The target is a type III secretion system chaperone from Parachlamydiaceae: MTTPIEMSLKALLTSMQRNHYEADIQLETDQVYTILKIANKEYPLFLRIFDEGNLLQLLLFIPCQIAKPVISDMARLLHLLNKELDVPGFGMDEIAGVVFYRLMLPTPNKKIDEELLLAFLKTIEQVCKMFATPIEAVGFGQTTLDEILEKTREMENES

The starting design is a 63-residue helical minibinder: SKSLEELASERAREDILMMVNFIAQRAEKMGKEEAKRRVESYIEIFKDAPLTKEELEKLLRSI

Backbone model:
């Protein structure tokens, strides 16, 4: 049994609220947004309708403010993560200095199945839970990519 | 048609706009001083960004 959600901000908002997300509309950008609360941190997730309702963007920001010295490490980290993800992917806005995880979902007939939308929201939550901390550590300059890769090799050698 | 640089600047303006308005909408729950610090961080980091310092300061005042 599936519930079709129309590609309108009102229908998306209603679906998100029905499923217990703290969702609202950001009027300035004409999007629905919600907040993922993971490990006492808040990650904004935006839902934007494109192509007259035939595409839905799910966009999660990892709010680290990337300075120029860490851009190369971040770019390589995100590439390595995307290579291994079943559902890529991560990106970085180098000008704005933010990391994002973006999914573009086709919504044929201007609808999406609610169970499918929820499955992708859960995918985004899992990706954020697994990877936000190392991304933030690199983004804030608290660690280098080489340090992360060295720790990964050490854990593999200890198994 | 738009250059790659123009497209990247437009994207960055949108990303900054999404983030600073998110912070402003959360200011009461986040705490107004913390919200101001986070928006000010965008001003400090992006002084060469396509969103002007004046636009960011307007959003800061709305908090």
């Amino acid at each position: 049994m599936t519930t079709p959600i129309e590609m309108s901000l009102k229908a998306l908002l209603t679906s998100m609220q029905r499923n217990h997300y703290e969702a609202d509309i950001q009027l300035e950008t004409d999007q629905v947004y919600t907040i993922l609360k993971i490990a006492n941190k808040e990650y904004p997730l935006f839902l934007r309708i494109f192509d007259e309702g035939n595409l839905l963007q799910l966009l999660l920001f990892i709010p680290c403010q990337i300075a120029k010295p860490v851009i190369s490490d971040m770019a390589r980290l995100l590439h390595l993560l995307n290579k291994e993800l079943d559902v890529p992917g991560f990106g970085m806005d180098e000008i704005a200095g933010v990391v994002f995880y973006r999914l573009m979902l086709p919504t044929p007939n201007k609808k999406i199945d609610e169970e499918l939308l929820l499955a992708f929201l859960k995918t985004i939550e899992q990706v954020c839970k697994m990877f936000a901390t190392p991304i933030e550590a690199v983004g804030f300059g608290q660690t280098t990519l080489d340090e992360i890769l060295e720790k990964t090799r050490e854990m593999e050698n200890e198994s | 048609s738009k250059s790659l640089e123009e497209l990247a600047s437009e994207r960055a303006r949108e990303d900054i706009l999404m983030m600073v308005n998110f912070i402003a909408q959360r200011a009461e729950k986040m705490g107004k001083e913390e919200a101001k610090r986070r928006v000010e961080s965008y001003i400090e980091i992006f002084k060469d960004a396509p969103l002007t310092k004046e636009e960011l300061e307007k959003l800061l005042r709305s908090i």

The site spans several target strands and their neighboring loops. Target residues Y33, I35, P44, F46, L59, F61 and F100 form a largely hydrophobic surface, bordered by polar Q26 and charged E42, R48, D93 and R102, with I95 and A96 on a nearby loop. The binder lays its first helix across this surface. All structures and outcomes here are computed from models of the interface, not measured.

## Variant 1

Problem: How does A12I, in helix 1, compare with the starting design?

Solution: It scores far above it and becomes the current lead. Both side chains rest on target I95, but the larger isoleucine probably covers it better. Binder M18, M19 and Q25 also gain contacts, so the benefit may extend along the helix.

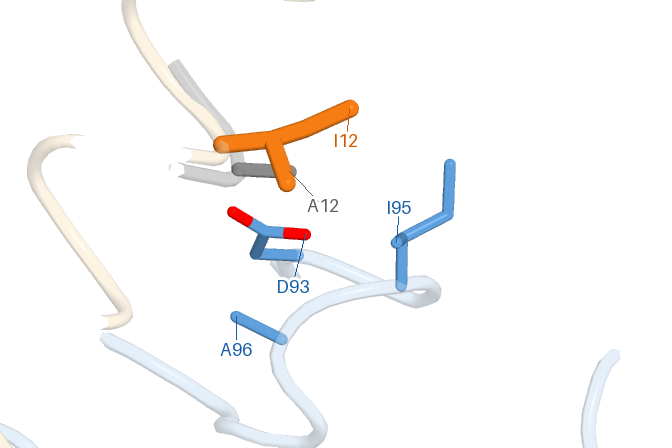
A12I beside target D93, I95 and A96, with the old side chain gray, the new one orange and target residues blue. These views use one predicted model apiece and draw its polar contacts as dashes; the text counts only contacts that most of the models share.

## Variant 2

Problem: What does I12V/M18F/F46S/K47Y do to the current lead?

Solution: Computed binding drops sharply, and the binder cannot be placed reliably. In the lead, M18 nestles among target T29, Q31, F46, L59 and F61, while binder F46 meets target P63, G97 and V98. A rigid ring at 18 may fit poorly, and serine at 46 may sacrifice packing.

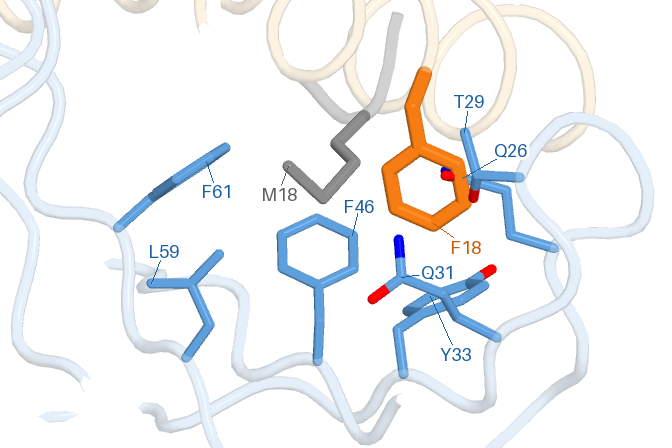
M18F, overlaid on the lead's pose, near target T29, Q31, F46 and F61.

## Variant 3

Problem: All of A8L/I12A/D15Y/Q25M lies in helix 1. How does it fare?

Solution: It scores far below the lead. Y15 reaches further, to target L59, V98 and F100, but M25 cannot keep glutamine's hydrogen bonds to target Q26 and the I25 backbone. The helpful I12 is also gone, and the pose shifts. These changes may outweigh the added packing.

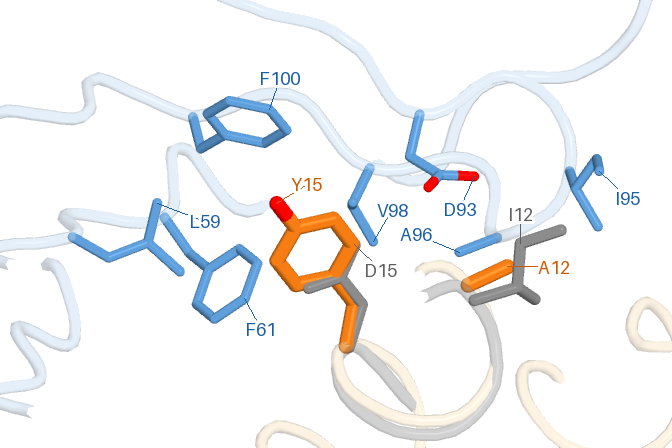
D15Y and I12A with target F61, D93, I95 and F100.

## Variant 4

Problem: Does E14D/D15S/L17A/R26P, along the same helix, raise or lower computed binding?

Solution: It lowers it greatly, leaving no dependable pose. In the lead, E14 forms a salt bridge with target R48, and R26 with target E22 and E42. Shortening the first and replacing the second with helix-breaking proline could both contribute.

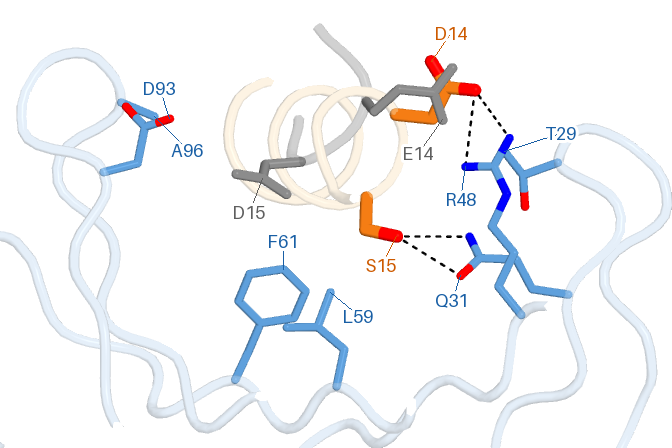
D15S and E14D with target R48, F61 and D93.

## Variant 5

Problem: What follows from T52F alone, in helix 3?

Solution: Computed binding goes down steeply. Threonine's hydrogen bond to the backbone of target A96 gives way to ring packing against target V98, while binder M19 loses target P63 and V98. A small polar group appears to suit this spot better than a bulky ring.

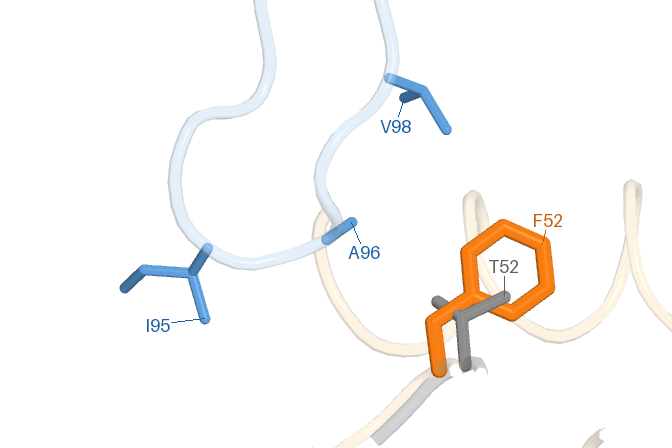
T52F beside target I95, A96 and V98.

## Variant 6

Problem: I12A/D15R/M18Q/R26E reverses two charges in helix 1. Where does it score?

Solution: Above the lead, and all four substitutions carry forward. R15 forms a salt bridge with target D93, where aspartate had put two negative charges together. Q18 hydrogen-bonds to target Q31 while still touching target F46 and F61. Position 26 trades its salt bridges for a hydrogen bond to target Y33. Relieving repulsion at 15 plausibly helps offset the loss of I12, though no substitution is tested alone.

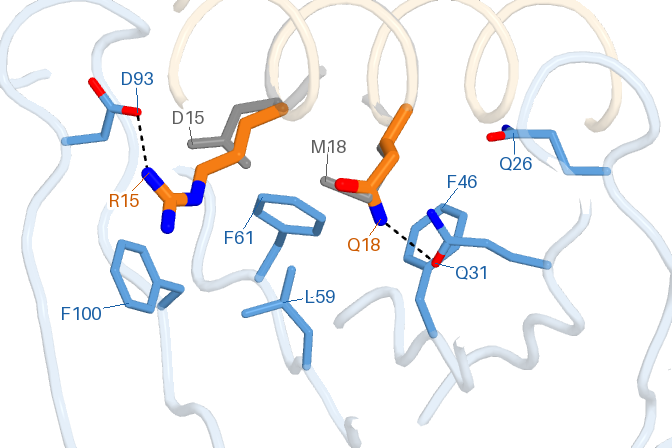
M18Q and D15R with target Q31, F46, F61 and D93.

## Variant 7

Problem: How does helix 1 respond to A12S/R15Y/Q18I/Q25K?

Solution: The variant scores far below the current lead. Y15 gives up the salt bridge to target D93, I18 the hydrogen bond to target Q31, and K25 the one to target Y33. The binder shifts, and new links from S12 to target D93 and from K25 to target D24 apparently cannot compensate.

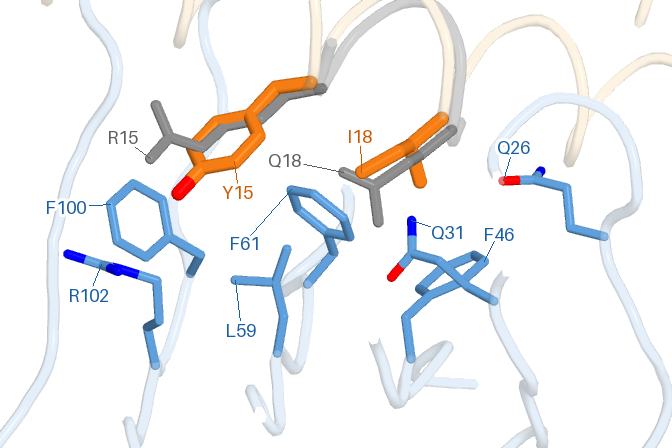
R15Y and Q18I with target Q31, F46, F61 and F100.

## Variant 8

Problem: What happens with A12S/R15Y/N21V/K47A, spanning helix 1 and the loop after helix 2?

Solution: Computed binding falls a long way. V21 keeps asparagine's contacts with target Q26 and E28, and K47 had only grazed the target. Likelier causes are the lost salt bridges from binder R15, K29 and R38 to target D93, D24 and E42, respectively.

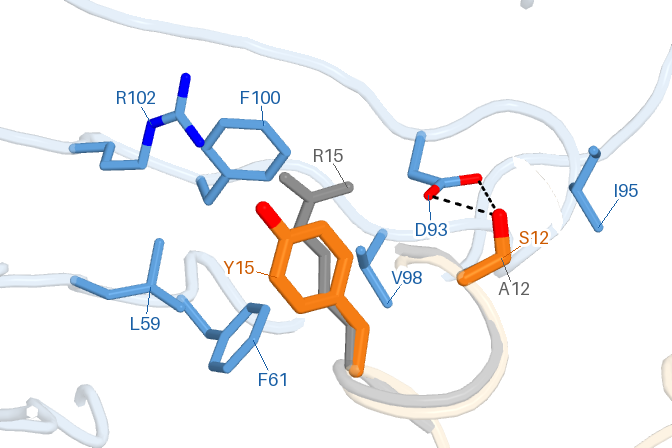
R15Y and A12S with target F61, D93, I95 and F100.

## Variant 9

Problem: Q25L puts a hydrophobic side chain late in helix 1. What is the result?

Solution: It scores far below the lead. Leucine still lies against target Y33, but loses glutamine's hydrogen bonds to target D24, Y33 and the I25 backbone. This lone substitution suggests that packing cannot replace the amide's polar network.

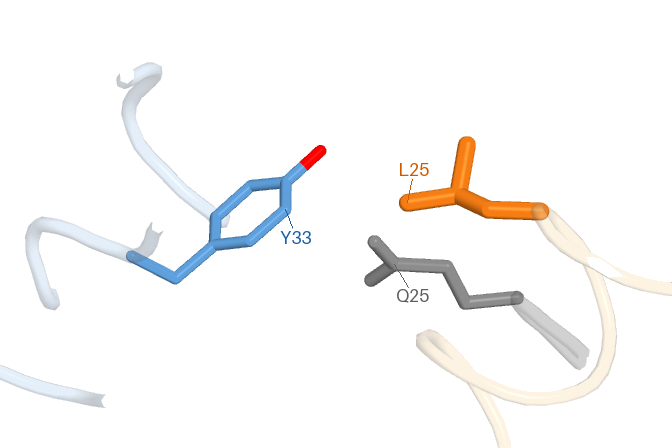
Q25L beside target Y33, with the earlier binder overlaid on the new pose.

## Variant 10

Problem: What is the effect of R11G, in helix 1?

Solution: Computed binding goes down markedly, even though a positive charge near target R102 is removed. Glycine only brushes target D93, and binder K29 and R38 lose their salt bridges. The local contacts explain little, but glycine's flexibility may destabilize the helix.

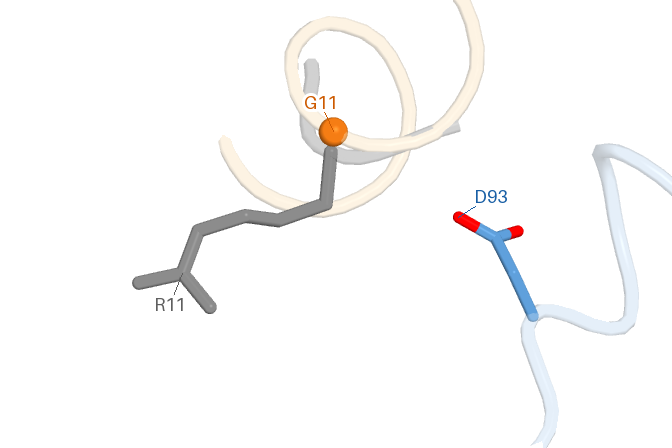
R11G near target D93.

## Variant 11

Problem: Does R15Y/Q18M/Q25R/E26Q, all in helix 1, score above or below the lead?

Solution: Far below. Y15 and M18 spread over more hydrophobic surface, and R25 pairs with target E28. However, the salt bridge to target D93 and the hydrogen bonds to target Q31 and Y33 disappear. Broader packing again seems a poor exchange for these polar contacts.

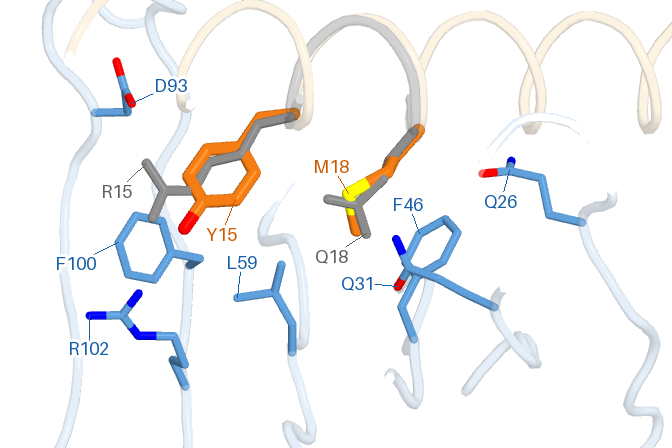
R15Y and Q18M with target Q31, L59, D93 and F100.

## Variant 12

Problem: Q18V/M19I/F22W/Y42W reshapes side chains on helices 1 and 2. How does it compare?

Solution: It scores below the lead. V18 loses target Q31 and F61, and I19 no longer reaches target P44. The tryptophans keep the old rings' contacts, with W22 adding target F46. The short, branched residues at 18 and 19 are therefore the likelier cause.

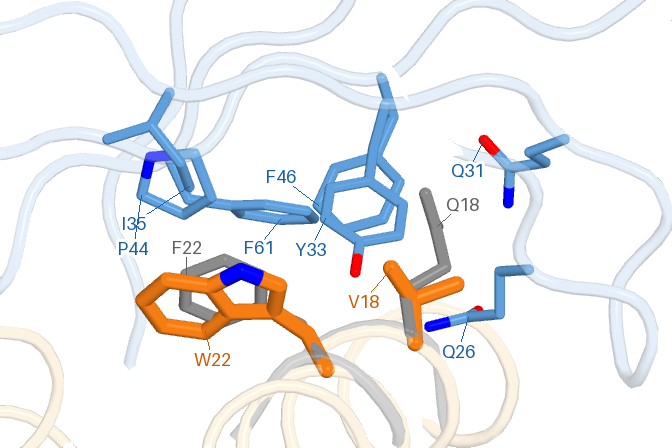
Q18V and F22W with target Q31, Y33, P44 and F46.

## Variant 13

Problem: What comes of N21Y/R38S/E44I/P50Y, spread over all three helices?

Solution: Computed binding plunges, and the pose is uncertain. Serine removes the charge that paired R38 with target E42. The tyrosines may crowd target Q26 and E28 from position 21, and target I95 from position 50, but this remains conjecture.

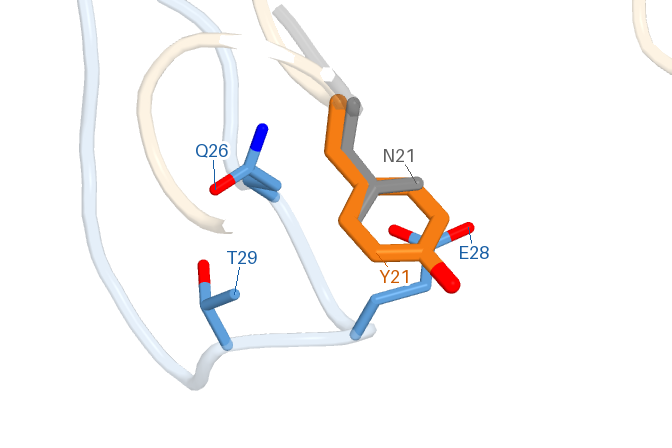
N21Y with target Q26, E28 and T29.

## Variant 14

Problem: How does A8L/M19I/F22E/Q25L, within helix 1, affect the design?

Solution: It scores far below the lead and has no trustworthy placement. Glutamate replaces a ring that sat against target Y33, I35 and P44, where burying a charge is probably costly. The variant also includes Q25L, already damaging on its own.

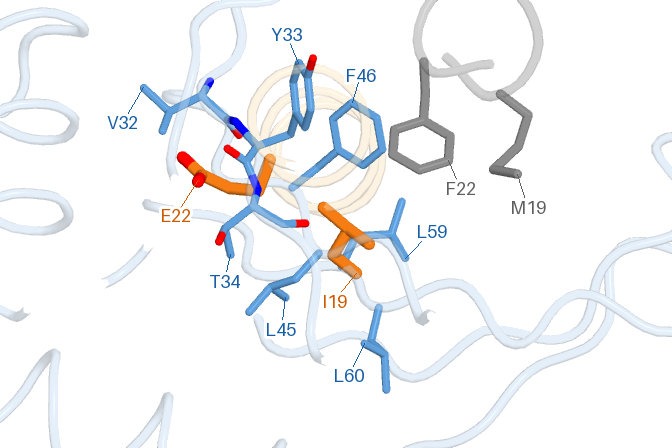
F22E and M19I, overlaid on the lead's pose, near target Y33, F46 and L59.

## Variant 15

Problem: N21L/R38Y/F46Y/A49S alters helix 1, helix 2 and the following loop. Which way does computed binding move?

Solution: It goes up, making this the current lead. S49 adds a hydrogen bond to the backbone of target G97, and Y46 touches target P63 as well as V98. Y38 replaces the salt bridge to target E42 with a hydrogen bond and packing, while L21 stays against target Q26 and E28. Binder T52 also bonds to the target's A96 backbone. Together these changes may seat the binder better against the target's loops.

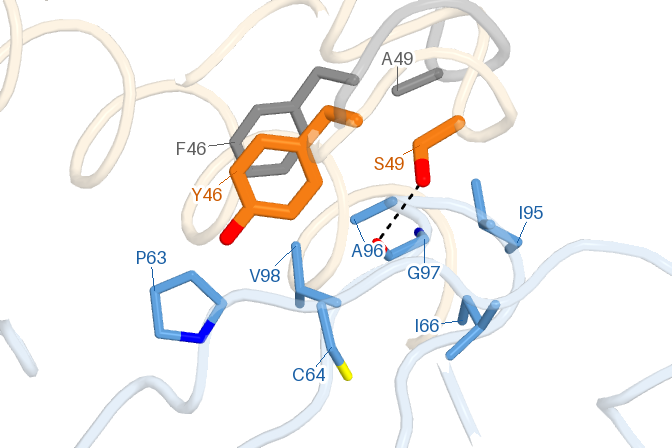
F46Y and A49S with target P63, A96, G97 and V98.

## Variant 16

Problem: Where does R15F/M19I/L21S/F22I, in helix 1, stand against the current lead?

Solution: It scores far below it. F15 packs broadly but cannot form a salt bridge with target D93, and I19 loses target P44. Binder Q18 also loses its backbone hydrogen bond with target Q26. These losses seem decisive, although I22 keeps the ring's partners and S21 hydrogen-bonds to target E28.

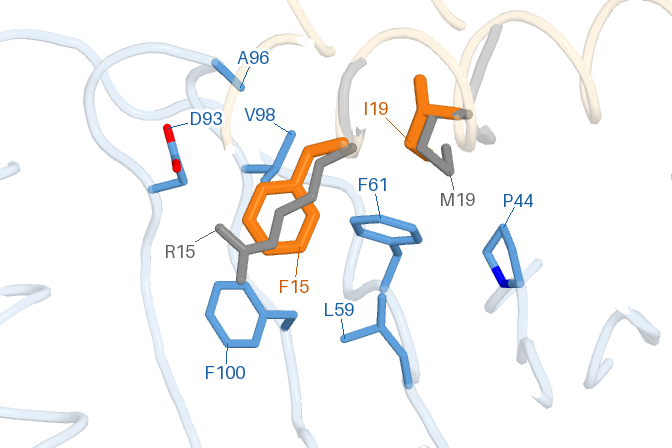
R15F and M19I with target P44, F61, D93 and F100.

## Variant 17

Problem: What does R15N/Q25G/Y42Q/Y46F, across helices 1 and 2, do?

Solution: Computed binding goes down heavily. N15 hydrogen-bonds to target D93 but lacks arginine's charge and its reach to target V98 and F100. G25 lets go of target I25 and Y33, and Q42 of target E42 and P63. Several anchors probably weaken at once.

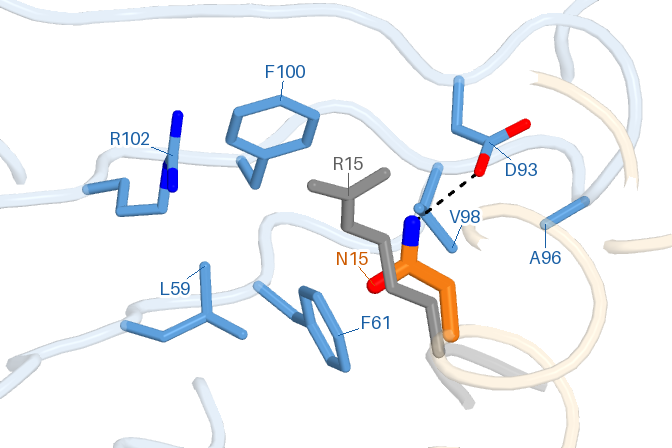
R15N with target F61, D93, V98 and F100.

## Variant 18

Problem: How does E44A, in helix 2, fare on its own?

Solution: It scores far below the lead. E44 only skims target Q65 and alanine makes no lasting contact, so direct interactions do not explain the size of the drop. The effect may be indirect: the pose shifts, binder F22 leaves target F46, and binder Q25 loses its bond to the target's I25 backbone.

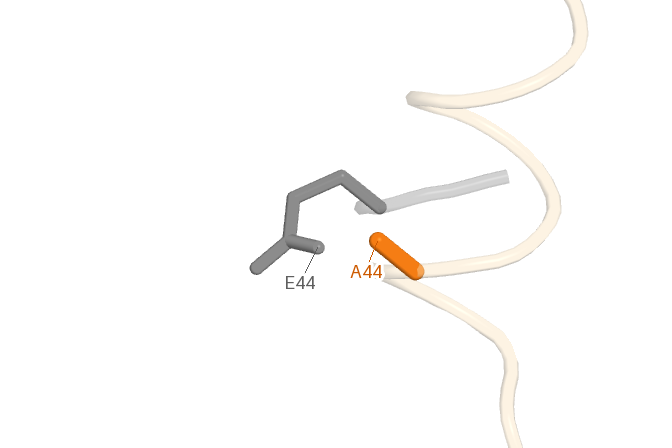
E44A, with the earlier binder overlaid on the new pose and no target residue near enough to draw.

## Variant 19

Problem: Q18M/L21N/Y46F/S49A restores four starting residues. What happens to computed binding?

Solution: It stays about level, and the current lead is kept. M18 packs against target Q31 instead of hydrogen-bonding to it, and N21 retains leucine's partners. Binder F46 loses target P63, and A49 the bond to target G97. New contacts from binder P50 to target I95 and from binder K58 to target E28 may balance these losses.

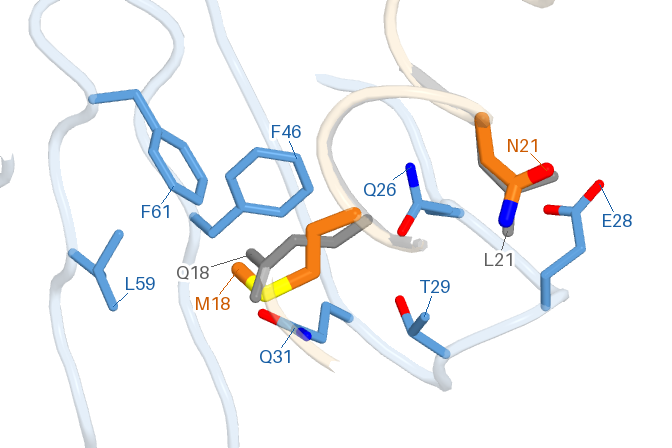
Q18M and L21N with target Q26, E28, Q31 and F61.

## What this target wants

The best design is variant 15, which scores far above the start and has a confidently predicted interface: SKSLEELASERARERILQMVLFIAQEAEKMGKEEAKRYVESYIEIYKDSPLTKEELEKLLRSI

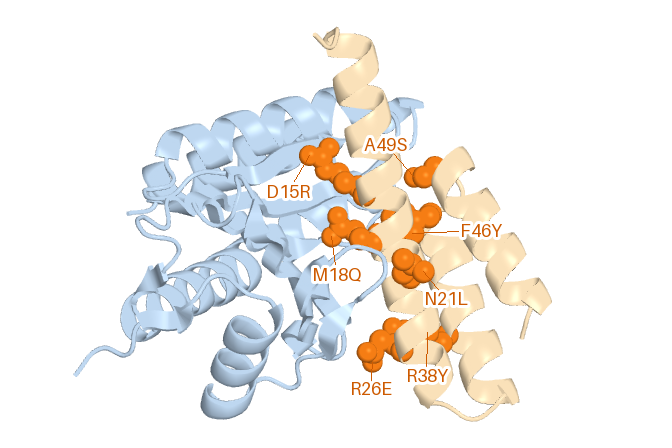
The whole final complex, with the target pale blue, the binder pale orange and side chains that differ from the start as orange spheres.

This design carries D15R/M18Q/N21L/R26E/R38Y/F46Y/A49S. The substitutions arrive in groups, so their individual contributions remain inferences.

The predictions favor a first helix that combines a hydrophobic center with polar anchors. Binder M19 and F22 cover target Y33, I35, P44, F46 and F61. Arginine at 15 both packs and pairs with target D93, E14 pairs with target R48, and glutamine at 25 hydrogen-bonds to target Y33 and the I25 backbone. Position 18 accommodates glutamine or methionine, and 21 leucine or asparagine. Isoleucine at 12 helps the starting design, although the best design has alanine.

Beyond that helix, the models favor keeping binder Y38 and Y42 against target E42, an aromatic residue at 46 against target V98, and threonine at 52 beside the target's A96 backbone.

Taken singly, R11G, Q25L, E44A and T52F all lower computed binding sharply, so even residues with little target contact can matter. With less certainty, because they appear only in combinations, the predictions also disfavor aromatic rings at binder position 15, β-branched residues at 18 or 19, a negative charge at 22 and proline at 26.